The target is acetyl-CoA carboxylase from Pediococcus argentinicus, possibly a single domain of it: MNDDISIIWGRVEQLFKHKYQTMYWIEVYNDRFDDTYNFFFYAKEKFGRQRSIPLHTVKDYHLEHLEGIIDELKKRTQLTIKFGGFDKLYWPKSQKLIQRKASEVE

The starting binder is a 70-residue miniprotein: MKFSEVHNLAYKLSKAEFEANGFRDGILIMEFDIEDENGEVELVAIEVRYDAKEKIMTMYFTFASDLAQQ

Co-folded model of the target and the binder:
Amino acid sequence: MNDDISIIWGRVEQLFKHKYQTMYWIEVYNDRFDDTYNFFFYAKEKFGRQRSIPLHTVKDYHLEHLEGIIDELKKRTQLTIKFGGFDKLYWPKSQKLIQRKASEVE
Amino acid sequence: MKFSEVHNLAYKLSKAEFEANGFRDGILIMEFDIEDENGEVELVAIEVRYDAKEKIMTMYFTFASDLAQQ
């Protein structure tokens, strides 16, 4: 069941505010201990701390399922999506390397 | 631990603590060592706030490198 995308997108819509000088993006973390994919909504105001709000935990631990969620999410939002904990893994459908990006906040 | 692993852990620990407290308003503060891709270690402080009215958990991050740059 792909209820995961409905939950994630619904919460993104709820959390996204059009605020002056605020950056928003999504990060997806691979939790290899619990075999889940954790989605987080990130916000950074110019003069504030970076913050993260959990969106959803995907318990269907298959990269094909995750790839489907990401593809659908990209159709609905222009927010940047970053990945952590997917080193040396490839998307099963597209066969592209899952790109790791360094944190923009240190 | 990598930052993504620390973030996953902080989230799970905070969720468990707030569940044990009945999801009331609250604040937790945790500190972790994180490693960058070069193996260099940095302290991160994570402040987790739960807003029971909105049912929103918010995790704020303070990196040691950010403080040193001030």

The site lies mostly on the target's β-strands, with aromatic residues (Y29, F40, Y42), acidic ones (E27, D31, D34) and a stretch running from R49 to P54. The binder lays its first helix over the aromatic and acidic residues and pairs its third strand with the backbone of target Q50 and S52. All structures and binding effects here are computed, not measured, and may be mistaken. Mutations always refer to the binder, and each variant is compared with the parent, the best design so far.

What does T58W do on the third strand? It is expected to enhance affinity, and the variant becomes the parent. Threonine packs against target R51 and I53, and tryptophan keeps those partners, perhaps covering them more fully. Nearby, binder M59 gains contact with target P54.

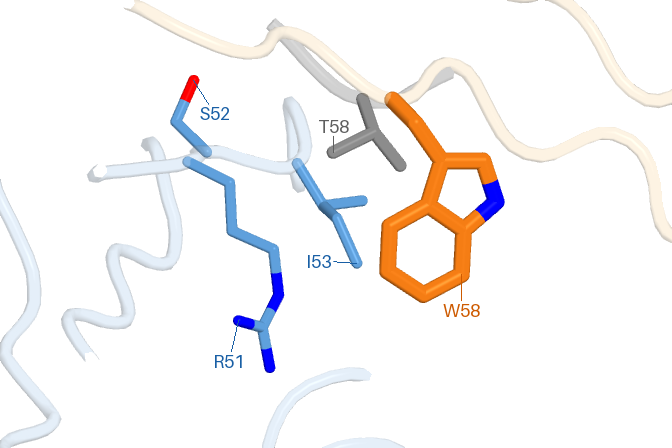
T58W beside target R51, S52 and I53, with the old side chain in gray, the new one in orange and target residues in blue. Dashes in these pictures mark polar contacts in a single prediction; some don't hold up in repeat predictions, and the text doesn't count them.

How does N8H fare in the first helix? This variant ranks far worse. The asparagine rests on target Y29 and hydrogen-bonds to target D31 and N38. A bulkier ring may upset that arrangement, but the variant has no reliably modelled position on the target, so the cause is uncertain.

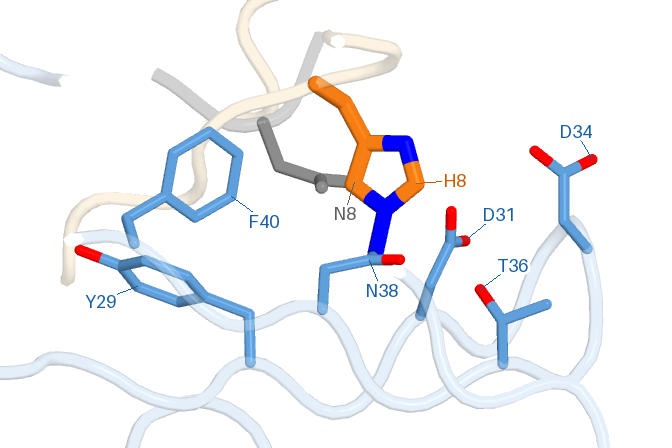
N8H with target Y29, D31, D34, T36, N38 and F40.

What about E5W + F63A? The result is a large predicted loss. Position 5 only grazes target Y29 with either side chain, while alanine gives up F63's light contact with target Q50. Binder F61 also stops packing against target Q50 and R51, and binder F3 leaves target Y42. Either mutation could be responsible.

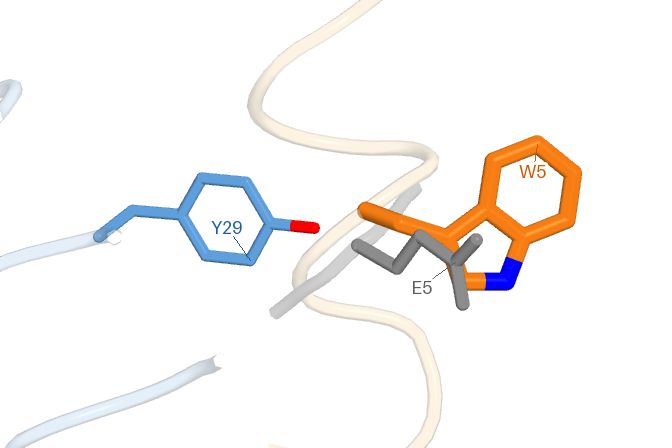
E5W next to target Y29.

Where does N8R + I56V + M57F + F63W lead? It gives a much poorer predicted binder, with no dependable model of the complex. The mutations alter N8's hydrogen-bonding position along with strand residues that touch target I53, P54 and, faintly, Q50. Three of the side chains grow, so crowding is possible, but none can be singled out.

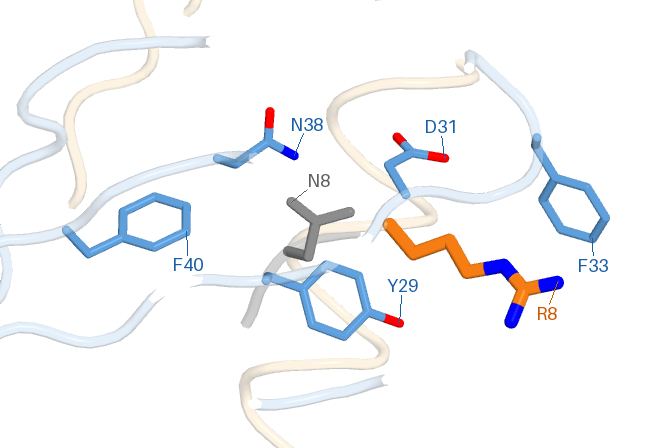
N8R with target Y29, D31, F33, N38 and F40.

What happens with K15L + W58T? The pair is predicted to be beneficial and is carried forward. Leucine loses the lysine's marginal contact with target T57, and the restored threonine still packs on target R51 and I53, so tryptophan is dispensable. The contacts do not explain the gain, though leucine may suit the helix better.

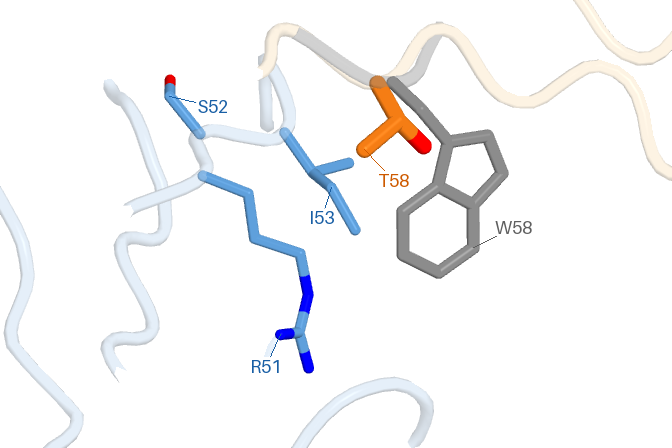
W58T beside target R51, S52 and I53.

How does Y11W + D51S + I56L + Q69A compare? It is expected to reduce affinity sharply. Tryptophan sits on target F40 and P54 as tyrosine did, leucine still meets target I53, and positions 51 and 69 stay off the interface. Binder F3 and H7 both lose their packing against target Y42, which suggests a shifted helix, although other helix contacts form.

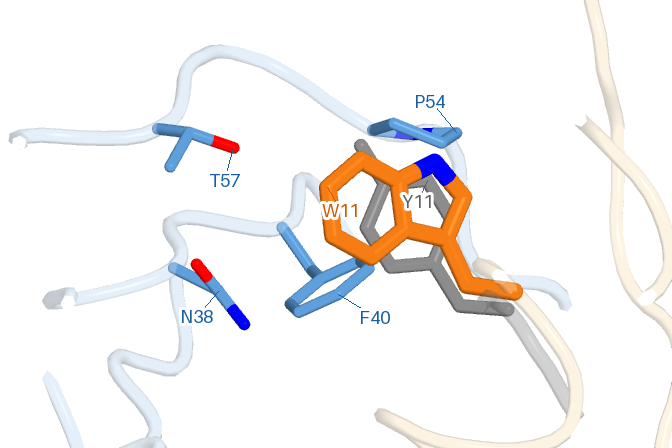
Y11W with target N38, F40, P54 and T57.

Does D66E, in the second helix, make a difference? It is predicted to be strongly deleterious, although neither acid holds a contact with the target. The first helix rearranges, with binder F3 leaving target Y42 and binder H7 leaving target S52. How one extra methylene would cause this is unclear.

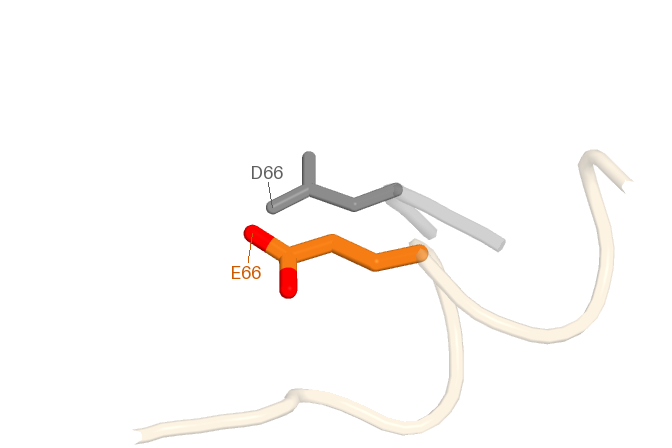
D66E, with no target residue near enough to be drawn.

And K2T + N8H + K55E + D66E? This combination ranks better and becomes the parent. H8 packs among target Y29, D31, N38 and F40, keeping the hydrogen bond to N38 but not the one to D31, and binder S4 gains a hydrogen bond to target E27. T2 and E55 stay clear of the target, while E66 just brushes its K44.

The histidine's broader packing is a tempting explanation, but no mutation can take the credit alone. N8H and D66E each ranked far worse when tried singly, so their effects seem to depend on the surrounding sequence.

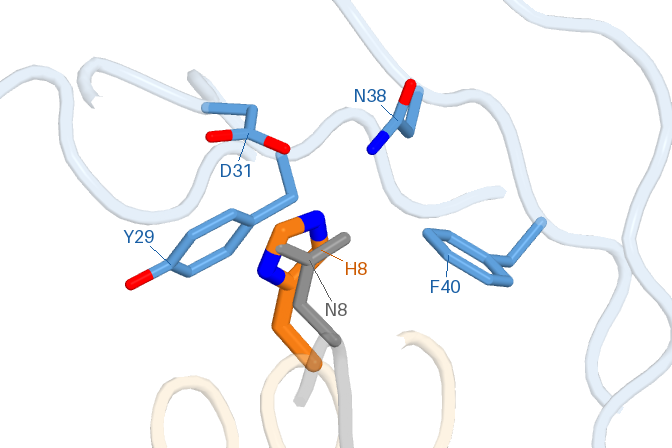
N8H with target Y29, D31, N38 and F40.

What follows from I56N + F63L? The variant is a poorer predicted binder. Asparagine drops a faint contact with target I53, leucine fails to keep the phenylalanine's packing on target Q50, and binder F61 loses target Y42. Less nonpolar coverage along the strand may be the cost.

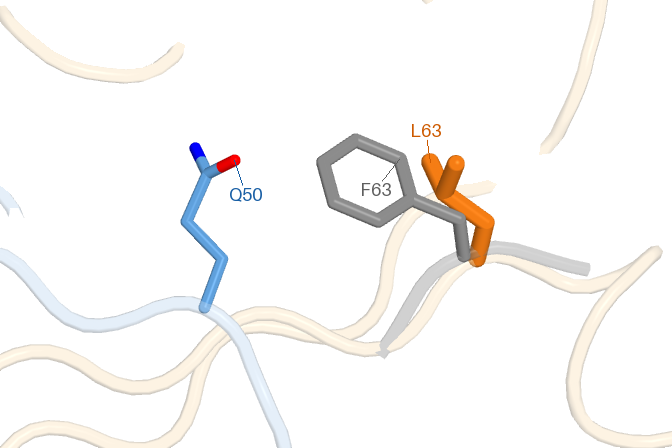
F63L near target Q50.

What is the effect of F3Y + E47S + Y60N + F61P? Predicted affinity falls steeply. Y3 barely reaches target Y42, and S47 loses the salt bridge to target R49. N60 trades packing on target R49 and R51 for a hydrogen bond to the target's Q50 backbone. Where F61 touched target Y42, Q50, R51 and S52, proline touches only Q50 and, lacking an amide hydrogen, loses the backbone pairing with it. Any of these changes could contribute.

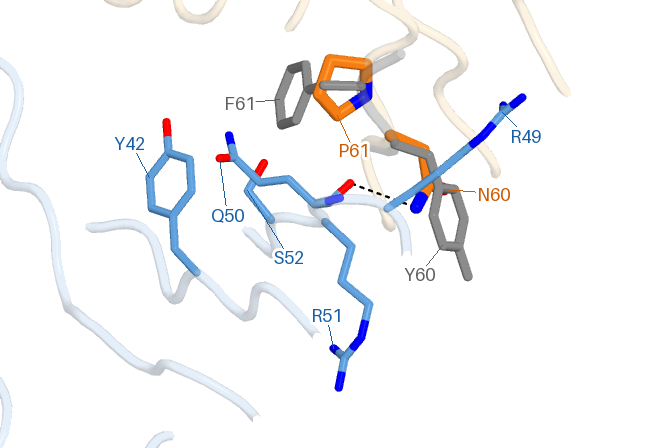
F61P and Y60N with target Y42, R49, Q50, R51 and S52.

What does H8K do beside the acidic residues? It brings a large predicted loss. Lysine forms a salt bridge with target D31 but abandons the packing on target Y29, N38 and F40 and the hydrogen bond to N38. Binder S4 also loses its bond to target E27. A charge pair apparently cannot replace a compact polar side chain's fit here.

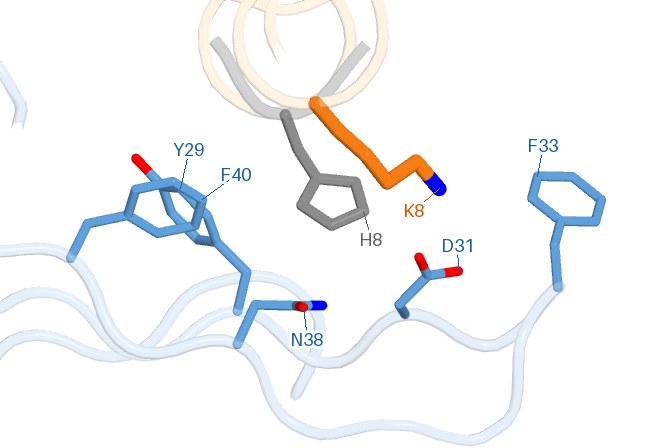
H8K with target Y29, D31, F33, N38 and F40.

How about E5Y + E47K? The variant ranks far worse and cannot be placed on the target with confidence. E5 only skims target Y29, whereas E47 forms a salt bridge with target R49. A lysine there would face a like charge, close to the binder's own R49 as well. Repulsion is plausible, though the tyrosine's part is unknown.

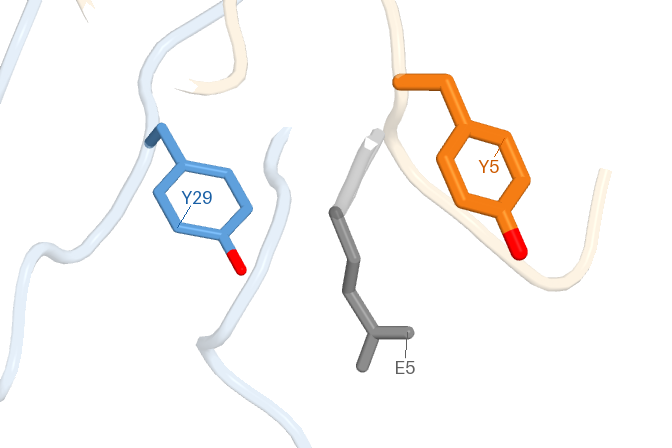
E5Y near target Y29, with the variant laid onto the parent's pose.

What comes of Y60F? It is predicted to be neutral, and the parent stays. Both rings pack against target R49 and R51, suggesting that the hydroxyl adds little.

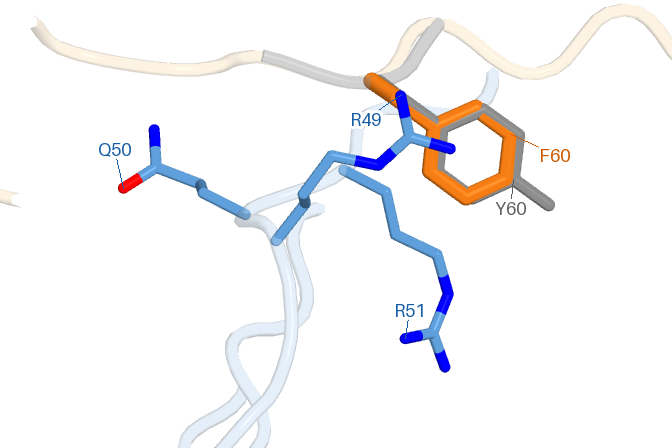
Y60F with target R49, Q50 and R51.

How does E5D + M59N + Y60W + T62N turn out? It is expected to reduce affinity despite new hydrogen bonds, from D5 to target Y29 and from N59 to target S52. The backbone pairing at 59 survives, W60 still packs on target R49 and R51, and position 62 remains marginal. The contacts leave the loss unexplained, though asparagine is generally a poor strand former.

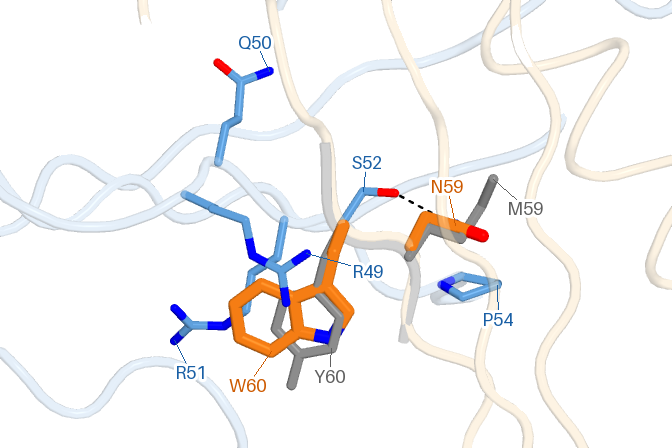
M59N and Y60W with target R49, Q50, R51, S52 and P54.

What about K12H + T62S? This pair is predicted to be highly deleterious. K12 forms salt bridges with target D31 and D34, whereas the shorter, mostly neutral histidine only hydrogen-bonds to D31. Position 62 hardly touches target R49 either way, so the lost charge is the likelier cause, though it is not tested alone.

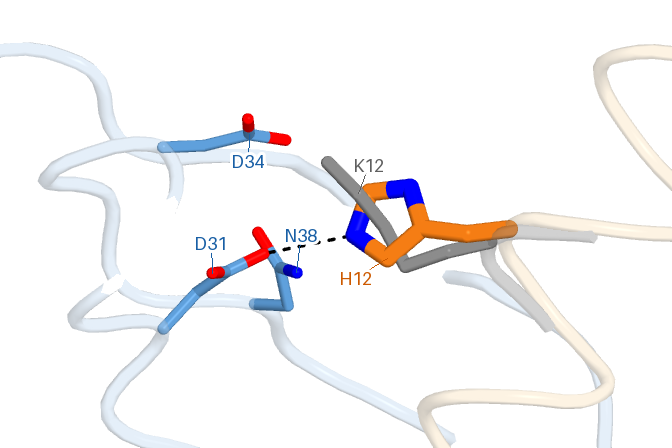
K12H with target D31, D34 and N38.

What does F63Y change? It ranks worse. The tyrosine does not keep the packing against target Q50, and binder F61 loses contact with target Y42. The added hydroxyl may favor another ring position and disturb this end of the strand.

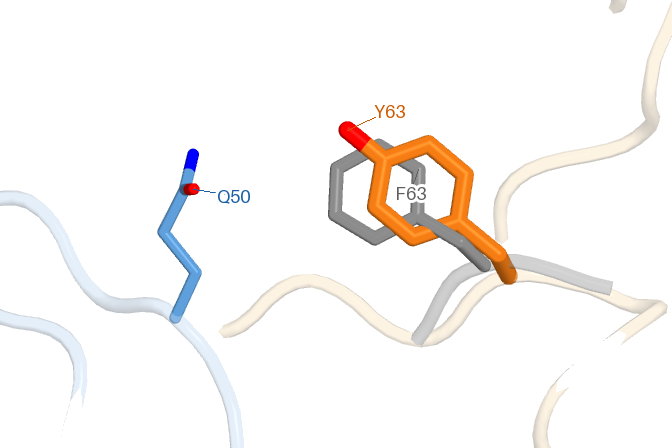
F63Y near target Q50.

The best design overall carries K2T + N8H + K15L + K55E + D66E. It ranks far better than the start and has a confidently predicted interface: MTFSEVHHLAYKLSLAEFEANGFRDGILIMEFDIEDENGEVELVAIEVRYDAKEEIMTMYFTFASELAQQ

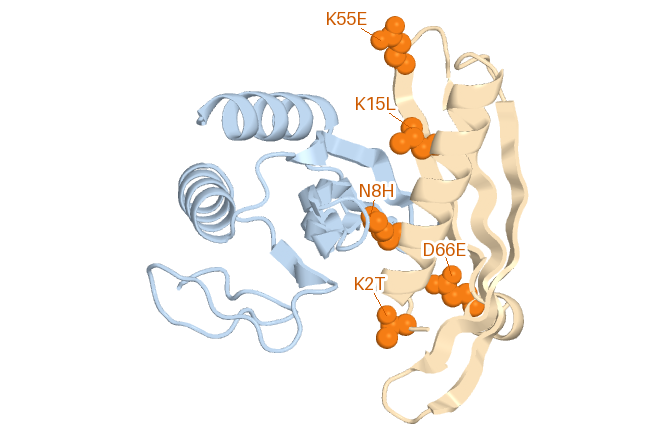
The final complex, with the target in pale blue, the binder in pale orange and side chains that differ from the start as orange spheres.

The predictions favor a helix that covers the target's aromatic residues, with binder F3 and H7 on target Y42 and binder Y11 on target F40 and P54. Small, polar S4 reaches target E27. Position 8 suits a compact residue that hydrogen-bonds to target N38, either asparagine or, in the final sequence context, histidine. Position 12 appears to need a positive charge for target D31 and D34.

On the strands, the models favor backbone pairing from binder M59 and F61 to target S52 and Q50, phenylalanine at 61 and 63, tyrosine or phenylalanine at 60, and an acid at 47 facing target R49. Position 58 accepts threonine or tryptophan. They argue against long cationic side chains at 8 and tyrosine at 63 and, less directly, against proline in the paired strand or a charge reversal at 47.